# Designing a minibinder for a Pyrobaculum PIN-domain protein

The target is a PIN-domain nucleic acid-binding protein from Pyrobaculum.

Target sequence: MLSASVFNIGEAASALDKKARQGELRGDAKTAVSLMLREMAILSRMGGLVLVPIGLRVVKASIRIALAHHLYIADALQIASCLRVRCEALYTADQALAEAAEKEGVKAYVLR

Starting binder: MAKHKVPESKELSLASYAGILYLEFAVPGEGKSDEELKEMVIKELEKEEDPDFKKRAEILKSFKGKFYEPDFIEKLAERFKQ

All structures and binding outcomes here are judged from computed models of the complex, not from measurements.

## S16T/Y17K

Problem: How does the starting design, the initial template, respond to S16T/Y17K in its first helix?

Solution: Predicted binding is greatly reduced, and no reliable pose emerges. In the template, Ser16 hydrogen-bonds to the backbone of target Leu51, while Tyr17 rests on target Ala41, Ser44 and Arg45. Threonine may crowd its site, or lysine may be repelled by Arg45. The template stays.

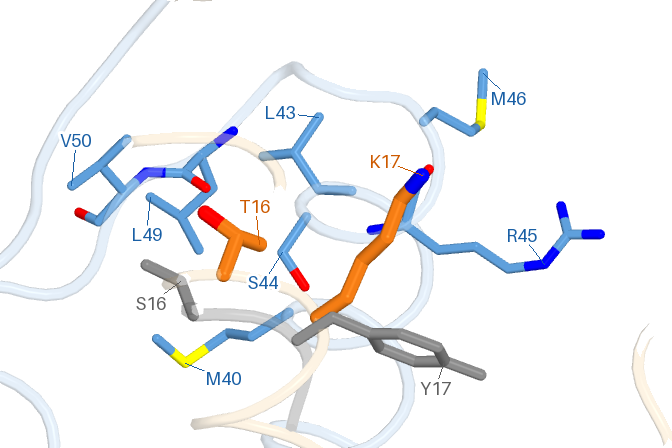
S16T/Y17K is overlaid on the earlier pose near target Ser44, Arg45 and Val50, with old side chains gray, new ones orange and target residues blue. Each close-up shows one of several predicted models, with close polar atoms joined by dashes; only those that persist from model to model count as bonds in the text.

## E8K/E24F

Problem: What follows from E8K/E24F, in a loop and the first helix?

Solution: The variant ranks far lower, lacks a dependable pose and is dropped. Binder Glu8 only grazes target Met1, but Glu24 lies against target Leu37 and forms a salt bridge with Arg38. Phenylalanine cannot pair with that charge and may be too bulky, although Lys8 could also contribute.

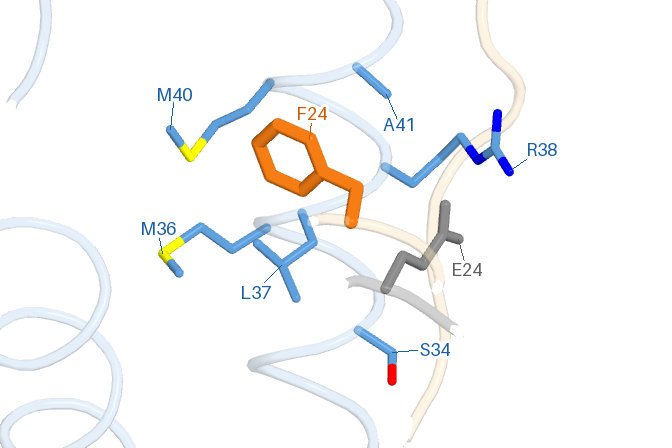
E24F is overlaid on the earlier pose near target Leu37 and Arg38.

## L23F/E44V

Problem: How does L23F/E44V, in the first and second helices, fare?

Solution: By the model, it is much less likely to bind, and its placement is uncertain. Binder Leu23 touches target Leu37, where a rigid ring may fit poorly. Binder Glu44 hardly reaches target Arg38, but valine could weaken its helix. The template is unchanged.

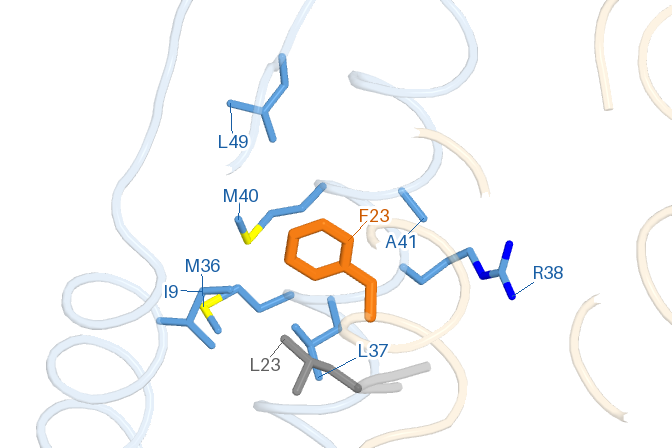
L23F is overlaid on the earlier pose near target Met36, Leu37 and Met40.

## E24L/P28E

Problem: What does E24L/P28E do along the first helix?

Solution: Predicted binding is improved, and this variant becomes the template. Leu24 gives up the salt bridge to target Arg38 but packs against Ser34, Leu37 and Arg38. Glu28 reaches target Ser34, whereas proline only brushed Lys30. Better nonpolar packing or a more regular helix could explain the gain.

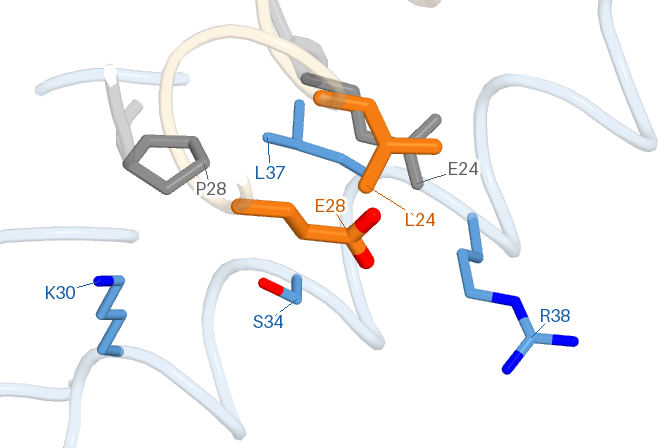
E24L/P28E is shown with target Lys30, Ser34, Leu37 and Arg38.

## K3L

Problem: What is the effect of K3L in the binder's N-terminal strand?

Solution: It is expected to enhance affinity greatly and is carried forward. Leucine keeps lysine's backbone hydrogen bonding with target Tyr91. Binder Met1 gains contact with target Glu11, Ala12 and Thr92, while binder His4 stops packing against Gln78. Leucine may seat the strand better, though its own contacts do not explain the gain.

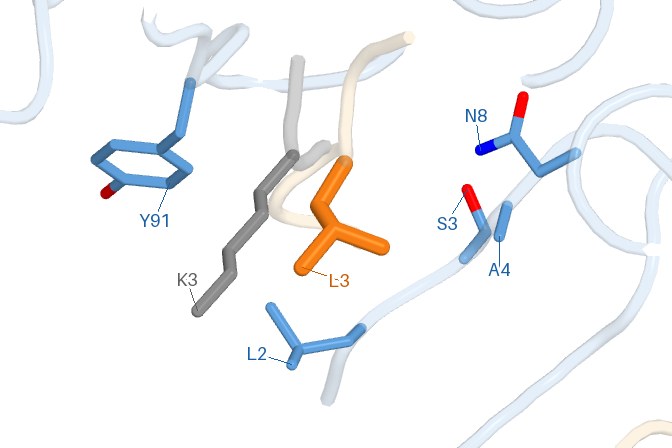
K3L is shown with target Leu2, Ser3, Ala4 and Tyr91.

## K5R

Problem: How does K5R, further along that strand, compare?

Solution: Predicted binding is essentially unchanged, so the template keeps lysine. Both residues pair with the backbone of target Glu88 and Ala89. Arginine adds a salt bridge to Glu88 and trades packing on Tyr91 for a hydrogen bond, while binder Met1 leaves target Glu11. Either long, positive side chain seems acceptable.

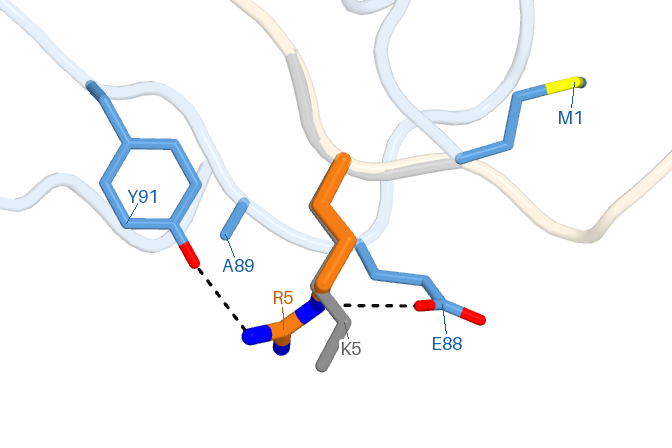
K5R is shown with target Glu88, Ala89 and Tyr91.

## K5L/E48D

Problem: What happens with K5L/E48D, in the strand and a distant loop?

Solution: The variant ranks far lower, with no trustworthy pose, and is set aside. Binder Lys5 lies against target Ala89 and Tyr91, and binder Glu48 forms a salt bridge with target Arg45. Leucine removes a positive charge near target Glu88, and the shorter aspartate may not reach Arg45. Either could be responsible.

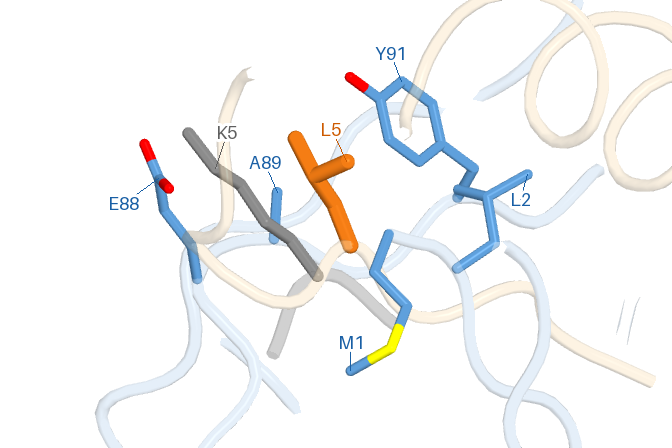
K5L is shown with target Glu88, Ala89 and Tyr91.

## S16G/E28V

Problem: How does the first helix take S16G/E28V?

Solution: Predicted binding falls sharply and the pose is unresolved, so the template stands. Glycine removes the hydroxyl that bonds to the backbone of target Leu51. Valine removes the salt bridge that Glu28 makes with target Arg38 in this template. Both new residues also tend to weaken helices.

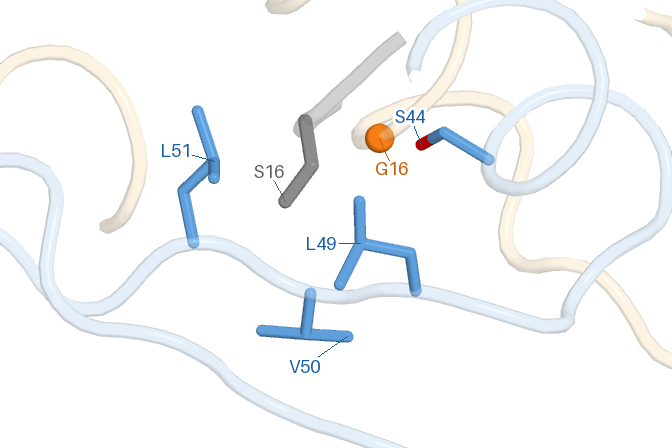
S16G is overlaid on the earlier pose near target Val50 and Leu51.

## H4Y/Y17F

Problem: What comes of H4Y/Y17F, in the strand and the first helix?

Solution: The variant ranks higher and becomes the template. Like histidine, Tyr4 sits against target Ser3, Ser81, Cys82 and Leu90. It loses Cys87 and a side-chain hydrogen bond to Ser3, but adds packing on Ala4, Val52 and Gln78, plus a hydrogen bond to the Gln78 side chain. Phe17 still covers target Ala41, Ser44 and Arg45. Fuller packing at position 4 is a plausible cause, but neither substitution is tested alone.

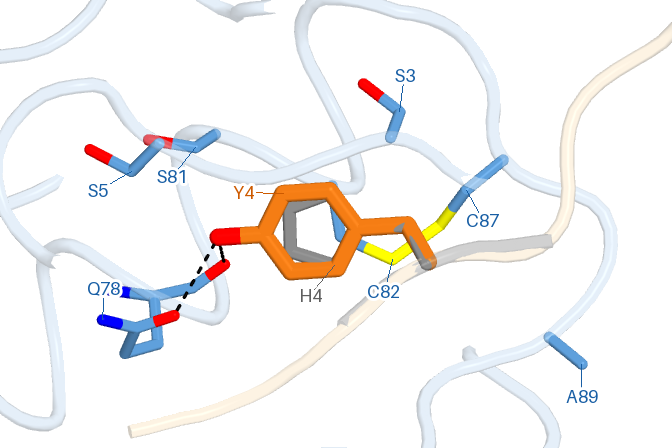
H4Y is shown with target Ser3, Gln78, Ser81 and Cys82.

## K5Y

Problem: What does K5Y do to the strand?

Solution: It is expected to reduce affinity greatly, yields no credible pose and is discarded. Binder Lys5 lies along target Glu88, Ala89 and Tyr91. Since arginine is tolerated here, tyrosine probably lacks the charge or flexibility that suits this acidic spot.

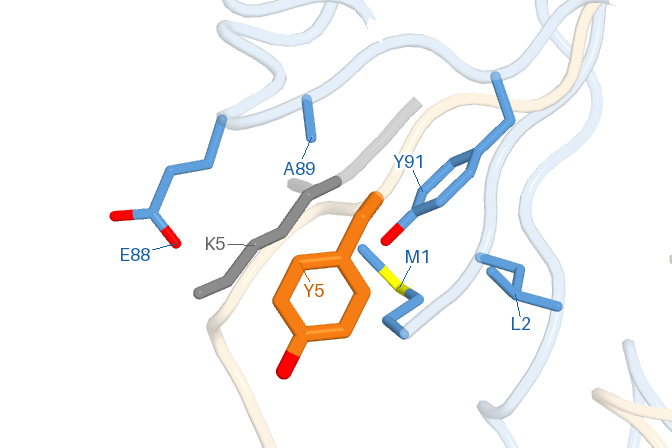
K5Y is shown with target Glu88, Ala89 and Tyr91.

## F17L

Problem: How does F17L in the first helix compare with the template?

Solution: It ranks about level, and Phe17 is retained. Leucine keeps the packing on target Ala41 and Arg45, while a backbone hydrogen bond replaces packing on Ser44. This patch appears to accept a nonpolar side chain with or without a ring.

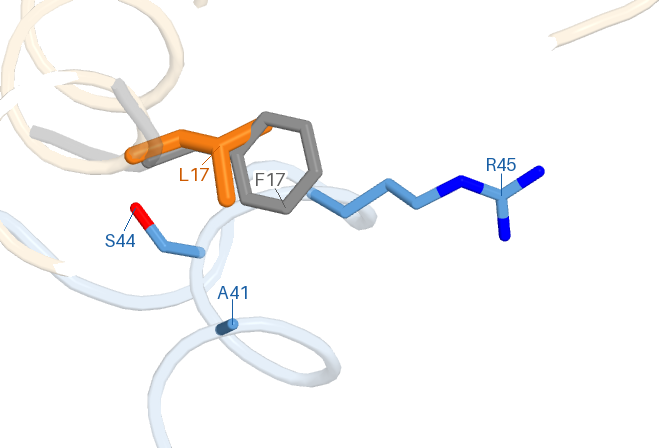
F17L is shown with target Ala41, Ser44 and Arg45.

## E30D/F53L

Problem: What results from E30D/F53L, in a loop and the third helix?

Solution: The model finds it much less likely to bind, and it is not kept. Asp30 gains a salt bridge with target Lys30, and Leu53 touches target Arg45 as phenylalanine did. However, binder Lys5 loses its packing on target Ala89 and Tyr91. The local contacts do not explain the drop; the smaller leucine may support the binder's fold less well.

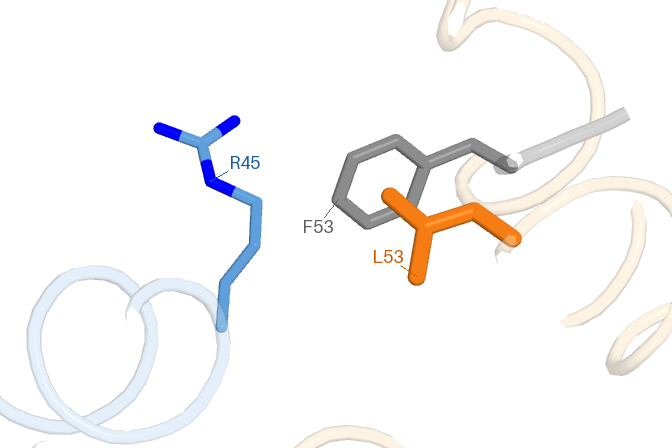
F53L is shown with target Arg45.

## V6T

Problem: What is the effect of V6T at the end of the strand?

Solution: Predicted binding hardly moves, so valine stays. Threonine preserves backbone pairing with target Met1 and packing on Ser3 and Cys87. It trades packing on Met1 for Val85 and hydrogen-bonds to Ser3. The branched shape both residues share may matter more than polarity.

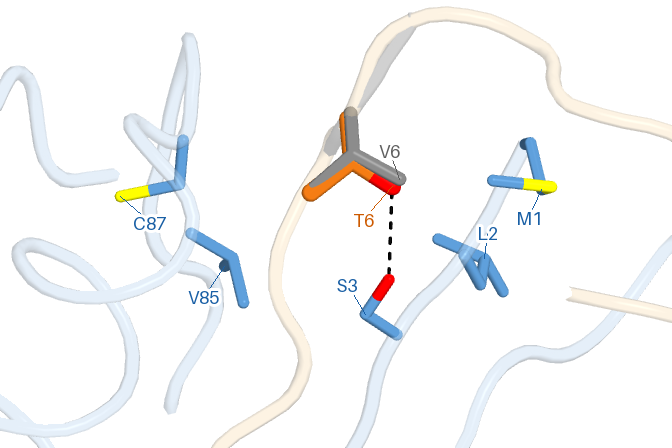
V6T is shown with target Met1, Ser3, Val85 and Cys87.

## L24F

Problem: How does L24F in the first helix fare?

Solution: Predicted binding is greatly reduced, and the template keeps leucine. Leu24 fits against target Ser34, Leu37 and Arg38, whereas Phe24 lands on target Leu111, on a different surface. The ring may be too large for the original site, which would also fit the E8K/E24F result.

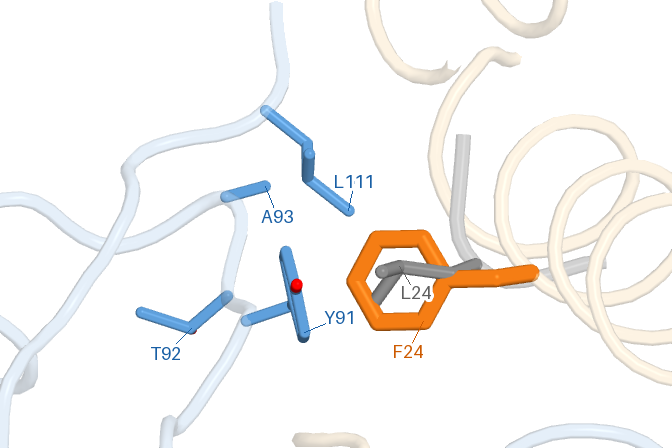
L24F is shown near target Tyr91, Thr92 and Leu111, with the old binder overlaid on the new pose.

## E28R

Problem: What does the charge reversal E28R do?

Solution: The variant ranks far lower, has no convincing pose and is left behind. Binder Glu28 touches target Ser34 and pairs with Arg38. Arginine would break that salt bridge and put a positive charge near target Arg38 and Lys30, so repulsion is a likely cause.

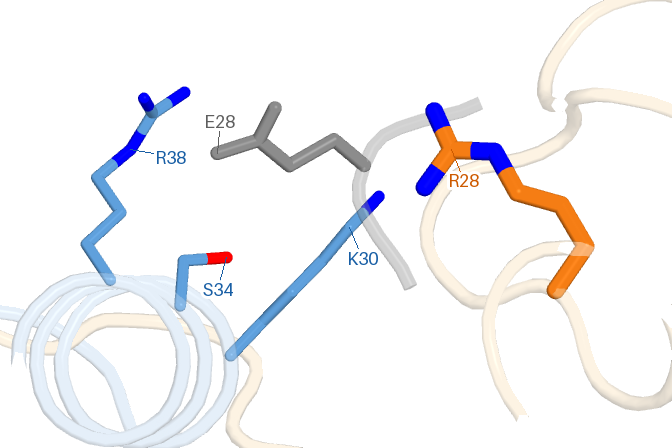
E28R is overlaid on the earlier pose near target Lys30, Ser34 and Arg38.

## A2V/E8N

Problem: What follows from A2V/E8N, on either side of the strand?

Solution: It is expected to reduce affinity sharply and cannot be placed reliably, so the template stands. Binder Ala2 nestles against target Gln78 and Leu90, where valine may be too large. Binder Glu8 hydrogen-bonds to the backbone of target Met1, which the shorter asparagine may miss. The effects cannot be separated.

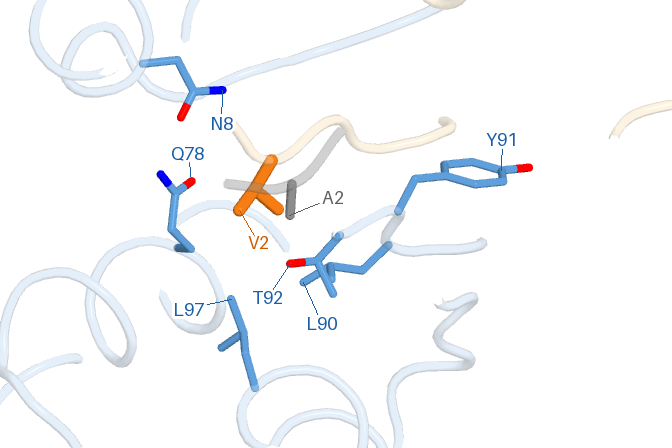
A2V is shown with target Asn8, Gln78 and Leu90.

## The final design

The best design carries K3L/H4Y/Y17F/E24L/P28E. It ranks far higher than the start, and its interface is predicted with confidence.

Final binder: MALYKVPESKELSLASFAGILYLLFAVEGEGKSDEELKEMVIKELEKEEDPDFKKRAEILKSFKGKFYEPDFIEKLAERFKQ

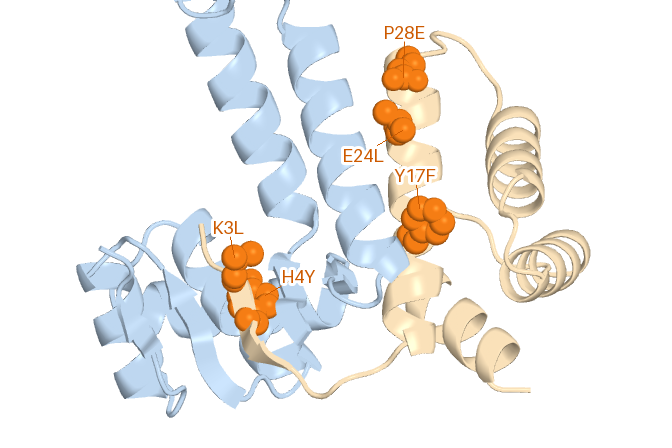
The whole final complex has the target in pale blue, the binder in pale orange and side chains that differ from the start as orange spheres.

## What this target wants from a binder

The predictions favor a binder whose N-terminal strand pairs with target Met1, Ser3, Glu88, Ala89 and Tyr91. Leucine at binder position 3 gives the clearest single gain. The strand does best with tyrosine at 4, lysine or arginine at 5, and valine or threonine at 6.

Along the binder's first helix, they favor nonpolar side chains facing target Leu37, Met40 and Ala41: phenylalanine or leucine at 17, leucine at 24, and the original Ile20 and Leu23. Binder Ser16 bonds to target Leu51, while Glu28, Glu48 and Glu74 meet target Arg38, Arg45 and Arg84, respectively.

The modelled results argue against tyrosine at binder position 5, phenylalanine at 24 and arginine at 28. Changes to binder Ala2, Glu8, Ser16, Leu23, Glu48 and Phe53 also call for caution, though they rank lower only in combinations. An extra salt bridge does not by itself ensure better predicted binding.